A lysine stands in the middle of this site on acylphosphatase from Cytophagales, offering a long hydrocarbon stem to lie against and a charged tip for hydrogen bonding. It belongs to a helix rich in charged residues, with a β-strand alongside. Our binder is a nanobody that reaches across both.

Target sequence: MKNLRILVSGKVQGVFFRASARSEAKAQNLVGFAKNLPDGDVLIEAMGEEESLEKFLKWCSRGPIMAQVNSVKTEEIPLSDFTSFDINY

Starting nanobody: EVQLVESGGGLVQAGGSLRLFCAASGFTFSKYIISWLRQAPGKRREWVALIFSLGVADYADSVKDRFTISRDNAKNTVSLQMNSLKPEDTAIYFCARARPFIVGEEERAYAYWGQGTQVTVSS

Every structure and outcome here reflects how a predictive model sees the interface, and none comes from an experiment. Residues are numbered sequentially along each chain, without an antibody numbering scheme.

At the start, the binder's CDR2 covers the helix. Its F52, V56 and D58 surround that lysine, target K58, while its L54 rests on target E50, E51 and E54. CDR3 follows the strand, pairing the backbones of binder F101 and V103 with those of target T74 and V72. All mutations are in the binder, and each design is built on and compared with the best so far, which we call the template.

Design 1, V56→N/E105→D, is predicted to impair binding. In the template, V56 lies against target E54, K55 and K58, and E105 in CDR3 forms a salt bridge with target R62. The model cannot place the variant confidently. Lost nonpolar contact or a shorter acidic side chain could be responsible, but the two cannot be separated. We keep the template.

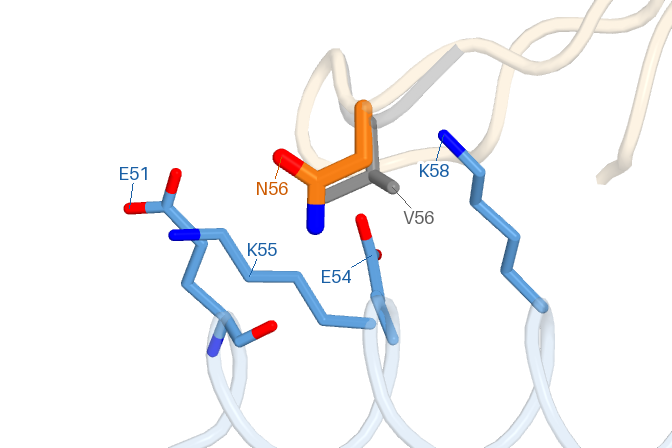
V56→N laid onto the template's pose, with the old side chain in gray, the new one in orange, and target E51, E54, K55 and K58 in blue. Each close-up shows one of several predicted models, with close polar atoms joined by dashes; the description keeps to bonds found in a majority of the models.

Design 2 carries E105→R and outperforms the template in silico by a wide margin. The salt bridge disappears, and the arginine instead lies along target S61 and R62, hydrogen bonding to the S61 backbone. This brings two positive charges close together, so the new packing and hydrogen bond presumably outweigh the repulsion. This design becomes the template.

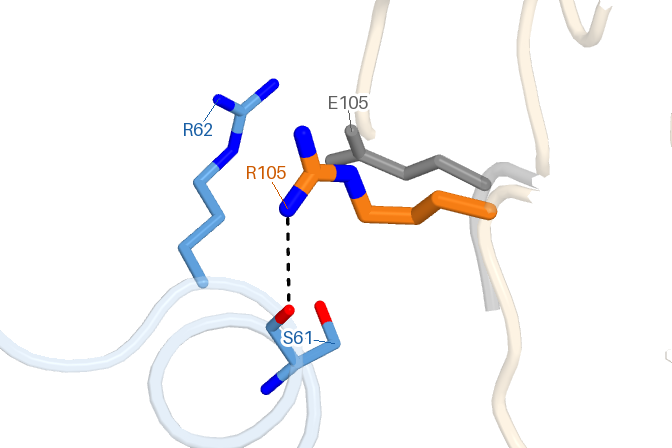
E105→R beside target S61 and R62.

With F52→W, design 3 is far less likely to bind, by the model, and is dropped. The phenylalanine sits against target E54, L57 and K58, whereas tryptophan yields no reliable pose. The larger ring may not fit among these helix side chains.

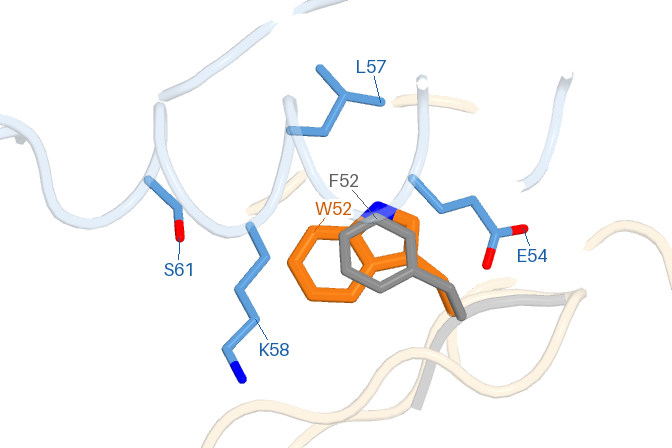
F52→W with target E54, L57, K58 and S61.

In design 4, F101→G is predicted to improve binding. Glycine keeps the backbone pairing with target T74 and adds another hydrogen bond from its backbone to that residue. Next door, binder I102 settles against target K73, while a salt bridge that the template has between binder D61 and target R62 is lost. Removing the bulky ring may let CDR3 fit the strand better. The mutation is carried forward.

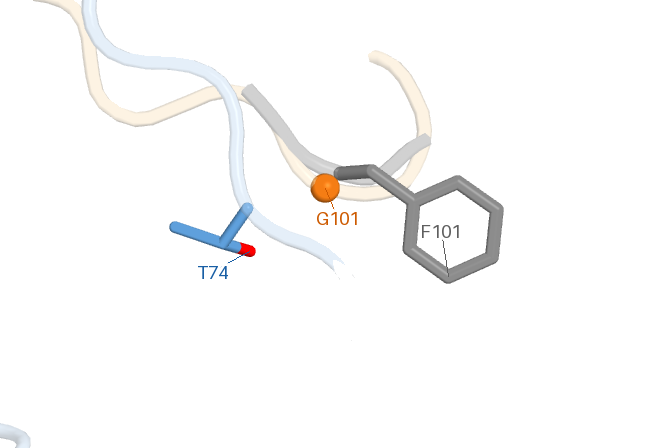
F101→G next to target T74.

Design 5 combines S53→P/A109→H and outperforms the template in silico. In CDR2, proline gives up the serine's backbone hydrogen bond to target E54 and only grazes that residue. In CDR3, where alanine had no lasting contact, histidine hydrogen bonds to the backbone of target N70. Either that bond or a stiffer CDR2 might help, so neither mutation gets sole credit. Both enter the template.

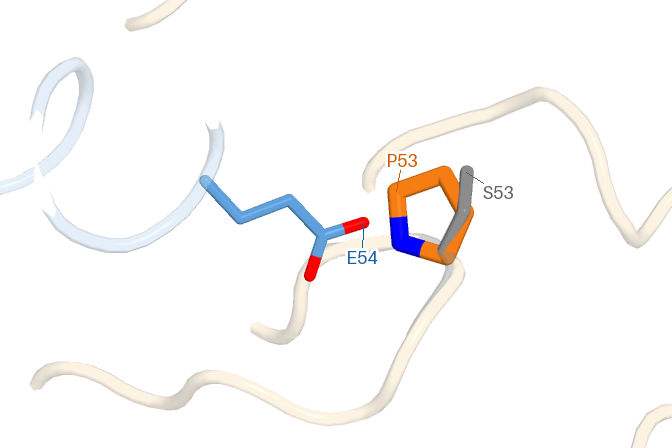
S53→P near target E54.

Design 6, R108→Q, leaves predicted binding about the same. This CDR3 arginine hydrogen bonds to the backbone of target N70, and glutamine finds no steady partner. The bond seems dispensable, and the template stays.

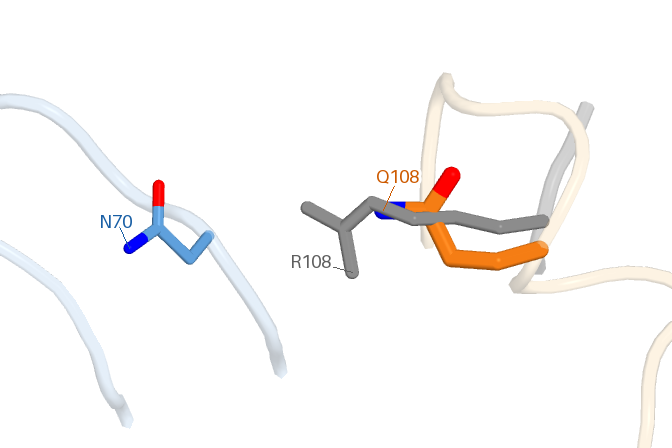
R108→Q with target N70.

Reversing the charge with R108→E, design 7 also performs on a par with the template in silico and is not adopted. The bond to target N70 is lost again, perhaps cheaply because binder H109 also reaches that backbone.

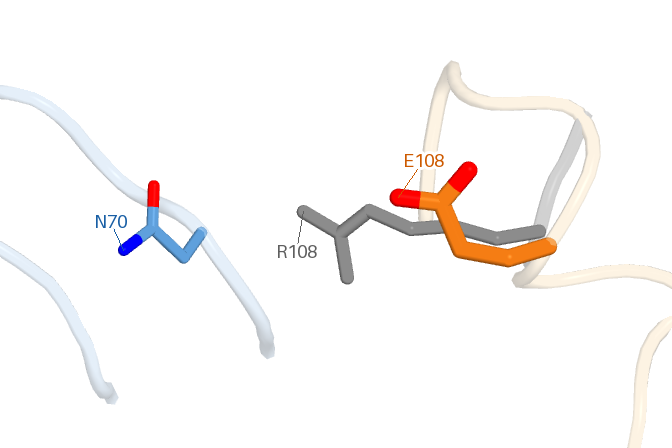
R108→E with target N70.

Design 8, P53→H/V103→Q, is predicted to impair binding severely. Histidine hydrogen bonds to target E54. Glutamine retains the valine's packing against target L57 and V72 and its backbone pairing with V72, and adds a hydrogen bond to the L57 backbone. Elsewhere, binder D61 regains its salt bridge with target R62, and binder G101 loses its extra bond to target T74. These contacts do not explain so large a drop, and neither mutation can be blamed alone. Both are discarded.

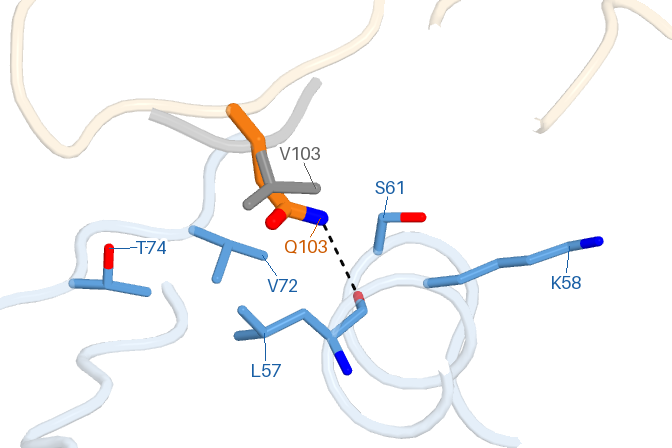
V103→Q among target L57, K58, S61, V72 and T74.

By the model, design 9, L54→T/I102→T, is about as likely to bind as the template. Binder T54 keeps the leucine's contacts with target E50 and E54, loses E51 and adds a hydrogen bond to E54. Binder T102 only brushes target V72 and K73, where isoleucine rested on K73, and binder V56 slips off target K58. The polar gain may offset the lost packing. The template is unchanged.

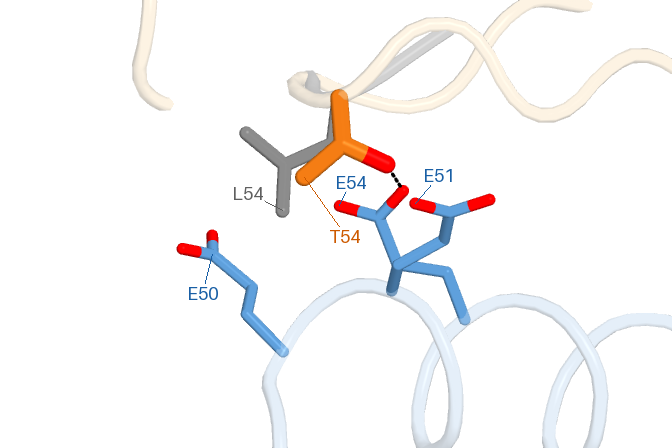
L54→T facing target E50, E51 and E54.

G101→N, in design 10, makes little difference in silico, so glycine stays. Asparagine preserves the backbone pairing with target T74 and leans on that residue in place of the extra hydrogen bond. This suggests that the earlier gain owed more to removing phenylalanine than to anything unique to glycine.

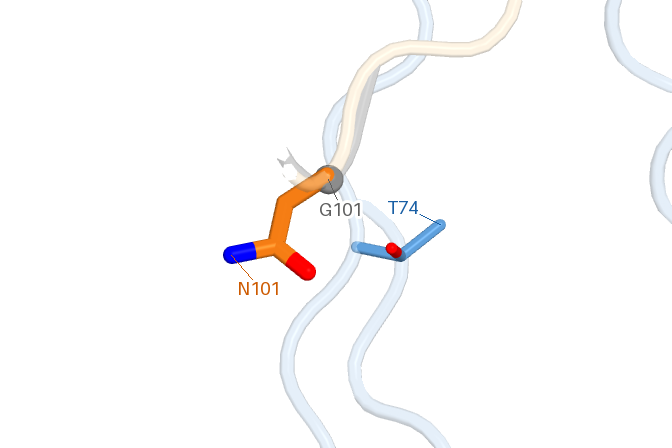
G101→N next to target T74.

Design 11 has L54→T alone and roughly matches the template in predicted binding. Threonine again trades contact with target E51 for a hydrogen bond to target E54, and binder V56 again leaves target K58. The exchange is neutral by itself, implying that I102→T also mattered little in design 9. We retain leucine.

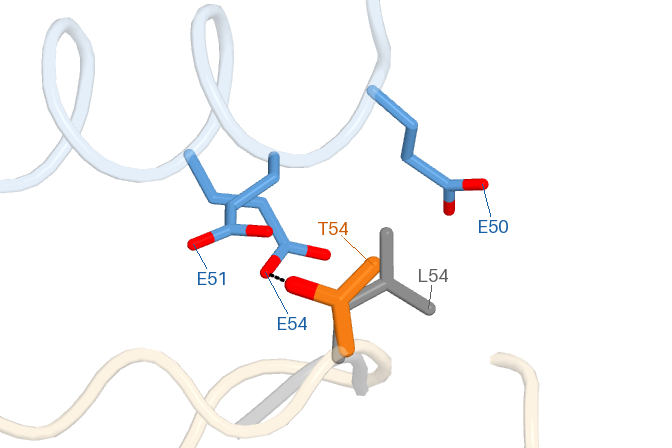
L54→T as a single mutation, with target E50, E51 and E54.

Design 12, F52→R, greatly underperforms in silico and is set aside. The ring's packing against target E54, L57 and K58 gives way to a complex the model cannot settle on. Arginine might in principle pair with target E54, but a flexible, charged chain is probably a poor substitute for a ring beside a leucine and a lysine.

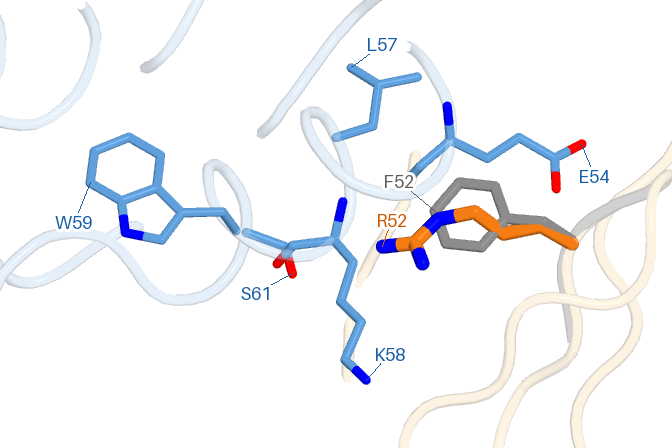
F52→R laid onto the template's pose, with target E54, L57, K58, W59 and S61.

Predicted binding holds steady in design 13, G55→S. Both residues make only glancing contact with target E54, so this CDR2 position appears to have room for a small side chain without profiting from it. The template keeps glycine.

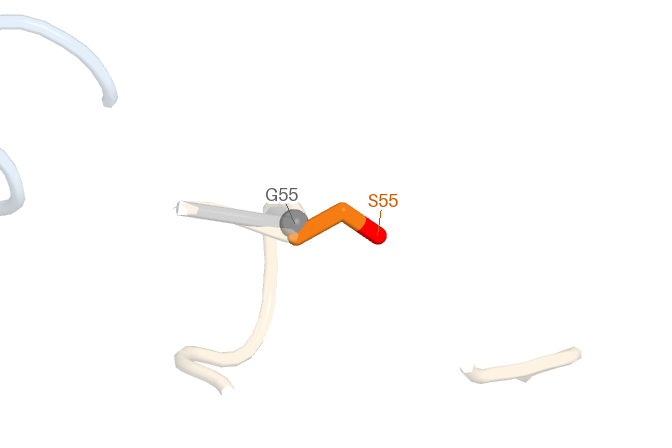
G55→S, with no target residue close enough to be drawn.

Design 14 introduces V103→T and comes out about level with the template in silico. Threonine maintains the packing and backbone pairing with target V72 but loses the valine's contact with target L57. Its similar size and branched shape probably suffice. Valine remains in the template.

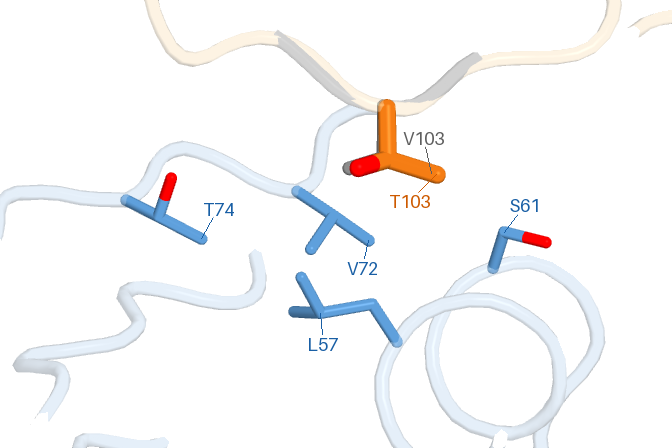
V103→T among target L57, S61, V72 and T74.

F52→H makes design 15 much less likely to bind, by the model, and is not kept. No dependable pose emerges to replace the phenylalanine's fit against target E54, L57 and K58. Histidine is aromatic but smaller and more polar. Taken with tryptophan and arginine, it suggests that both size and nonpolar character matter here.

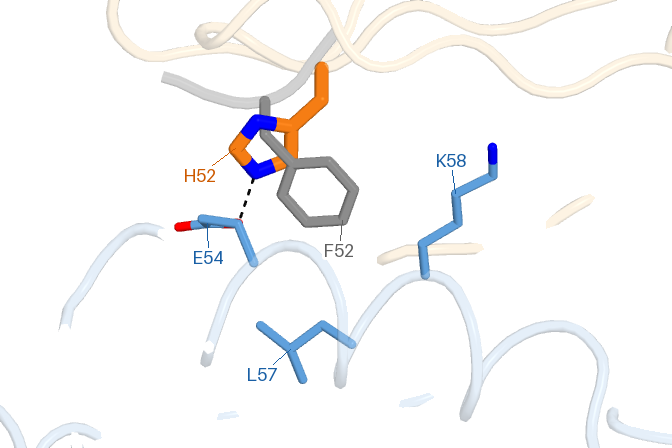
F52→H with target E54, L57 and K58.

Design 16, D58→W, is predicted to impair binding sharply. Tryptophan still lies against target K58 and also reaches S61, but it cannot form the aspartate's salt bridge with target R62. Binder Y59 loses its backbone hydrogen bond to that arginine, binder R105 stops packing against it, and binder V56 parts from target K58. The aspartate may hold R62 in place for its neighbours, although the tryptophan's bulk could also be disruptive. The template stands.

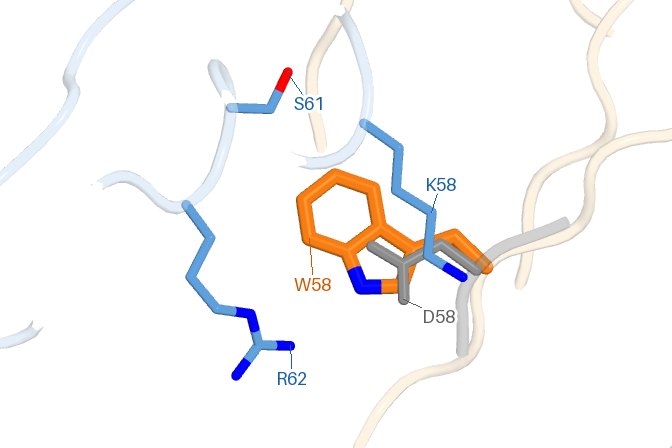
D58→W beside target K58, S61 and R62.

With R108→S, design 17 neither gains nor loses appreciably in silico, and arginine is retained. Like glutamine and glutamate, serine forfeits the bond to the backbone of target N70 and makes no stable contact instead. Neither length nor charge seems to count for much here.

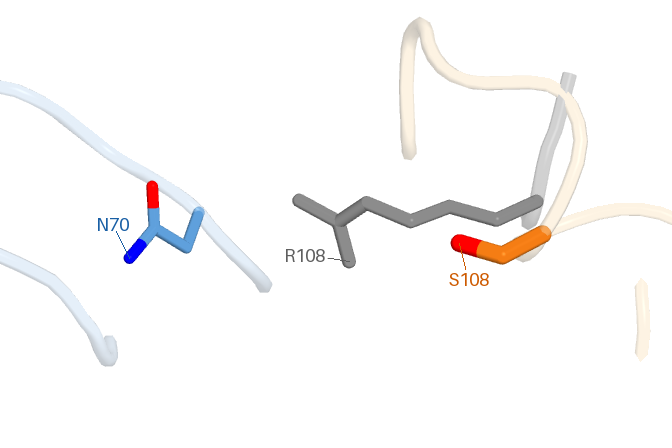
R108→S with target N70.

The best design overall is design 5, which carries S53→P/F101→G/E105→R/A109→H. It far outperforms the starting nanobody in silico, and its interface is predicted with confidence.

Its sequence: EVQLVESGGGLVQAGGSLRLFCAASGFTFSKYIISWLRQAPGKRREWVALIFPLGVADYADSVKDRFTISRDNAKNTVSLQMNSLKPEDTAIYFCARARPGIVGREERHYAYWGQGTQVTVSS

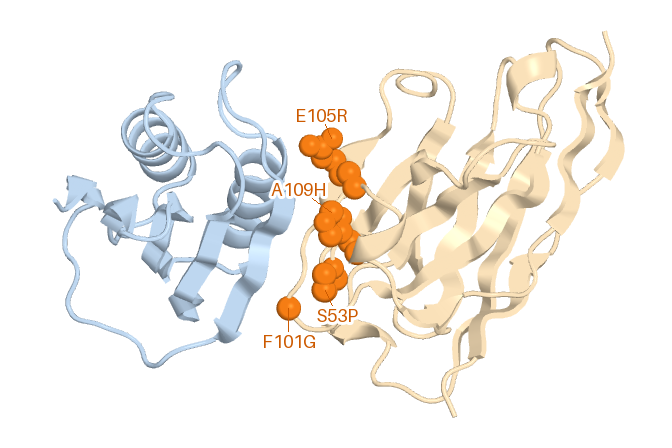
The whole final complex, with the target in pale blue, the binder in pale orange and the side chains that differ from the start as orange spheres.

What does this target want from a binder? Along the helix, the predictions favor phenylalanine at binder position 52, against target L57 and the flanking E54 and K58, and aspartate at binder position 58, paired with target R62. They strongly prefer arginine to glutamate at binder position 105, where it reaches the backbone of target S61 despite the positive charge nearby. Binder V56 and either leucine or threonine at position 54 complete the cover of the helix.

Along the strand, the predictions favor backbone pairing through compact residues: glycine or asparagine at binder position 101, and valine or threonine at 103. Binder P53 and H109 are supported only as a pair, while binder positions 55, 102 and 108 tolerate the replacements tried. The changes to avoid, by the model, are a larger, more polar or charged residue at binder position 52, tryptophan at 58, phenylalanine at 101, and the combinations V56→N/E105→D and P53→H/V103→Q.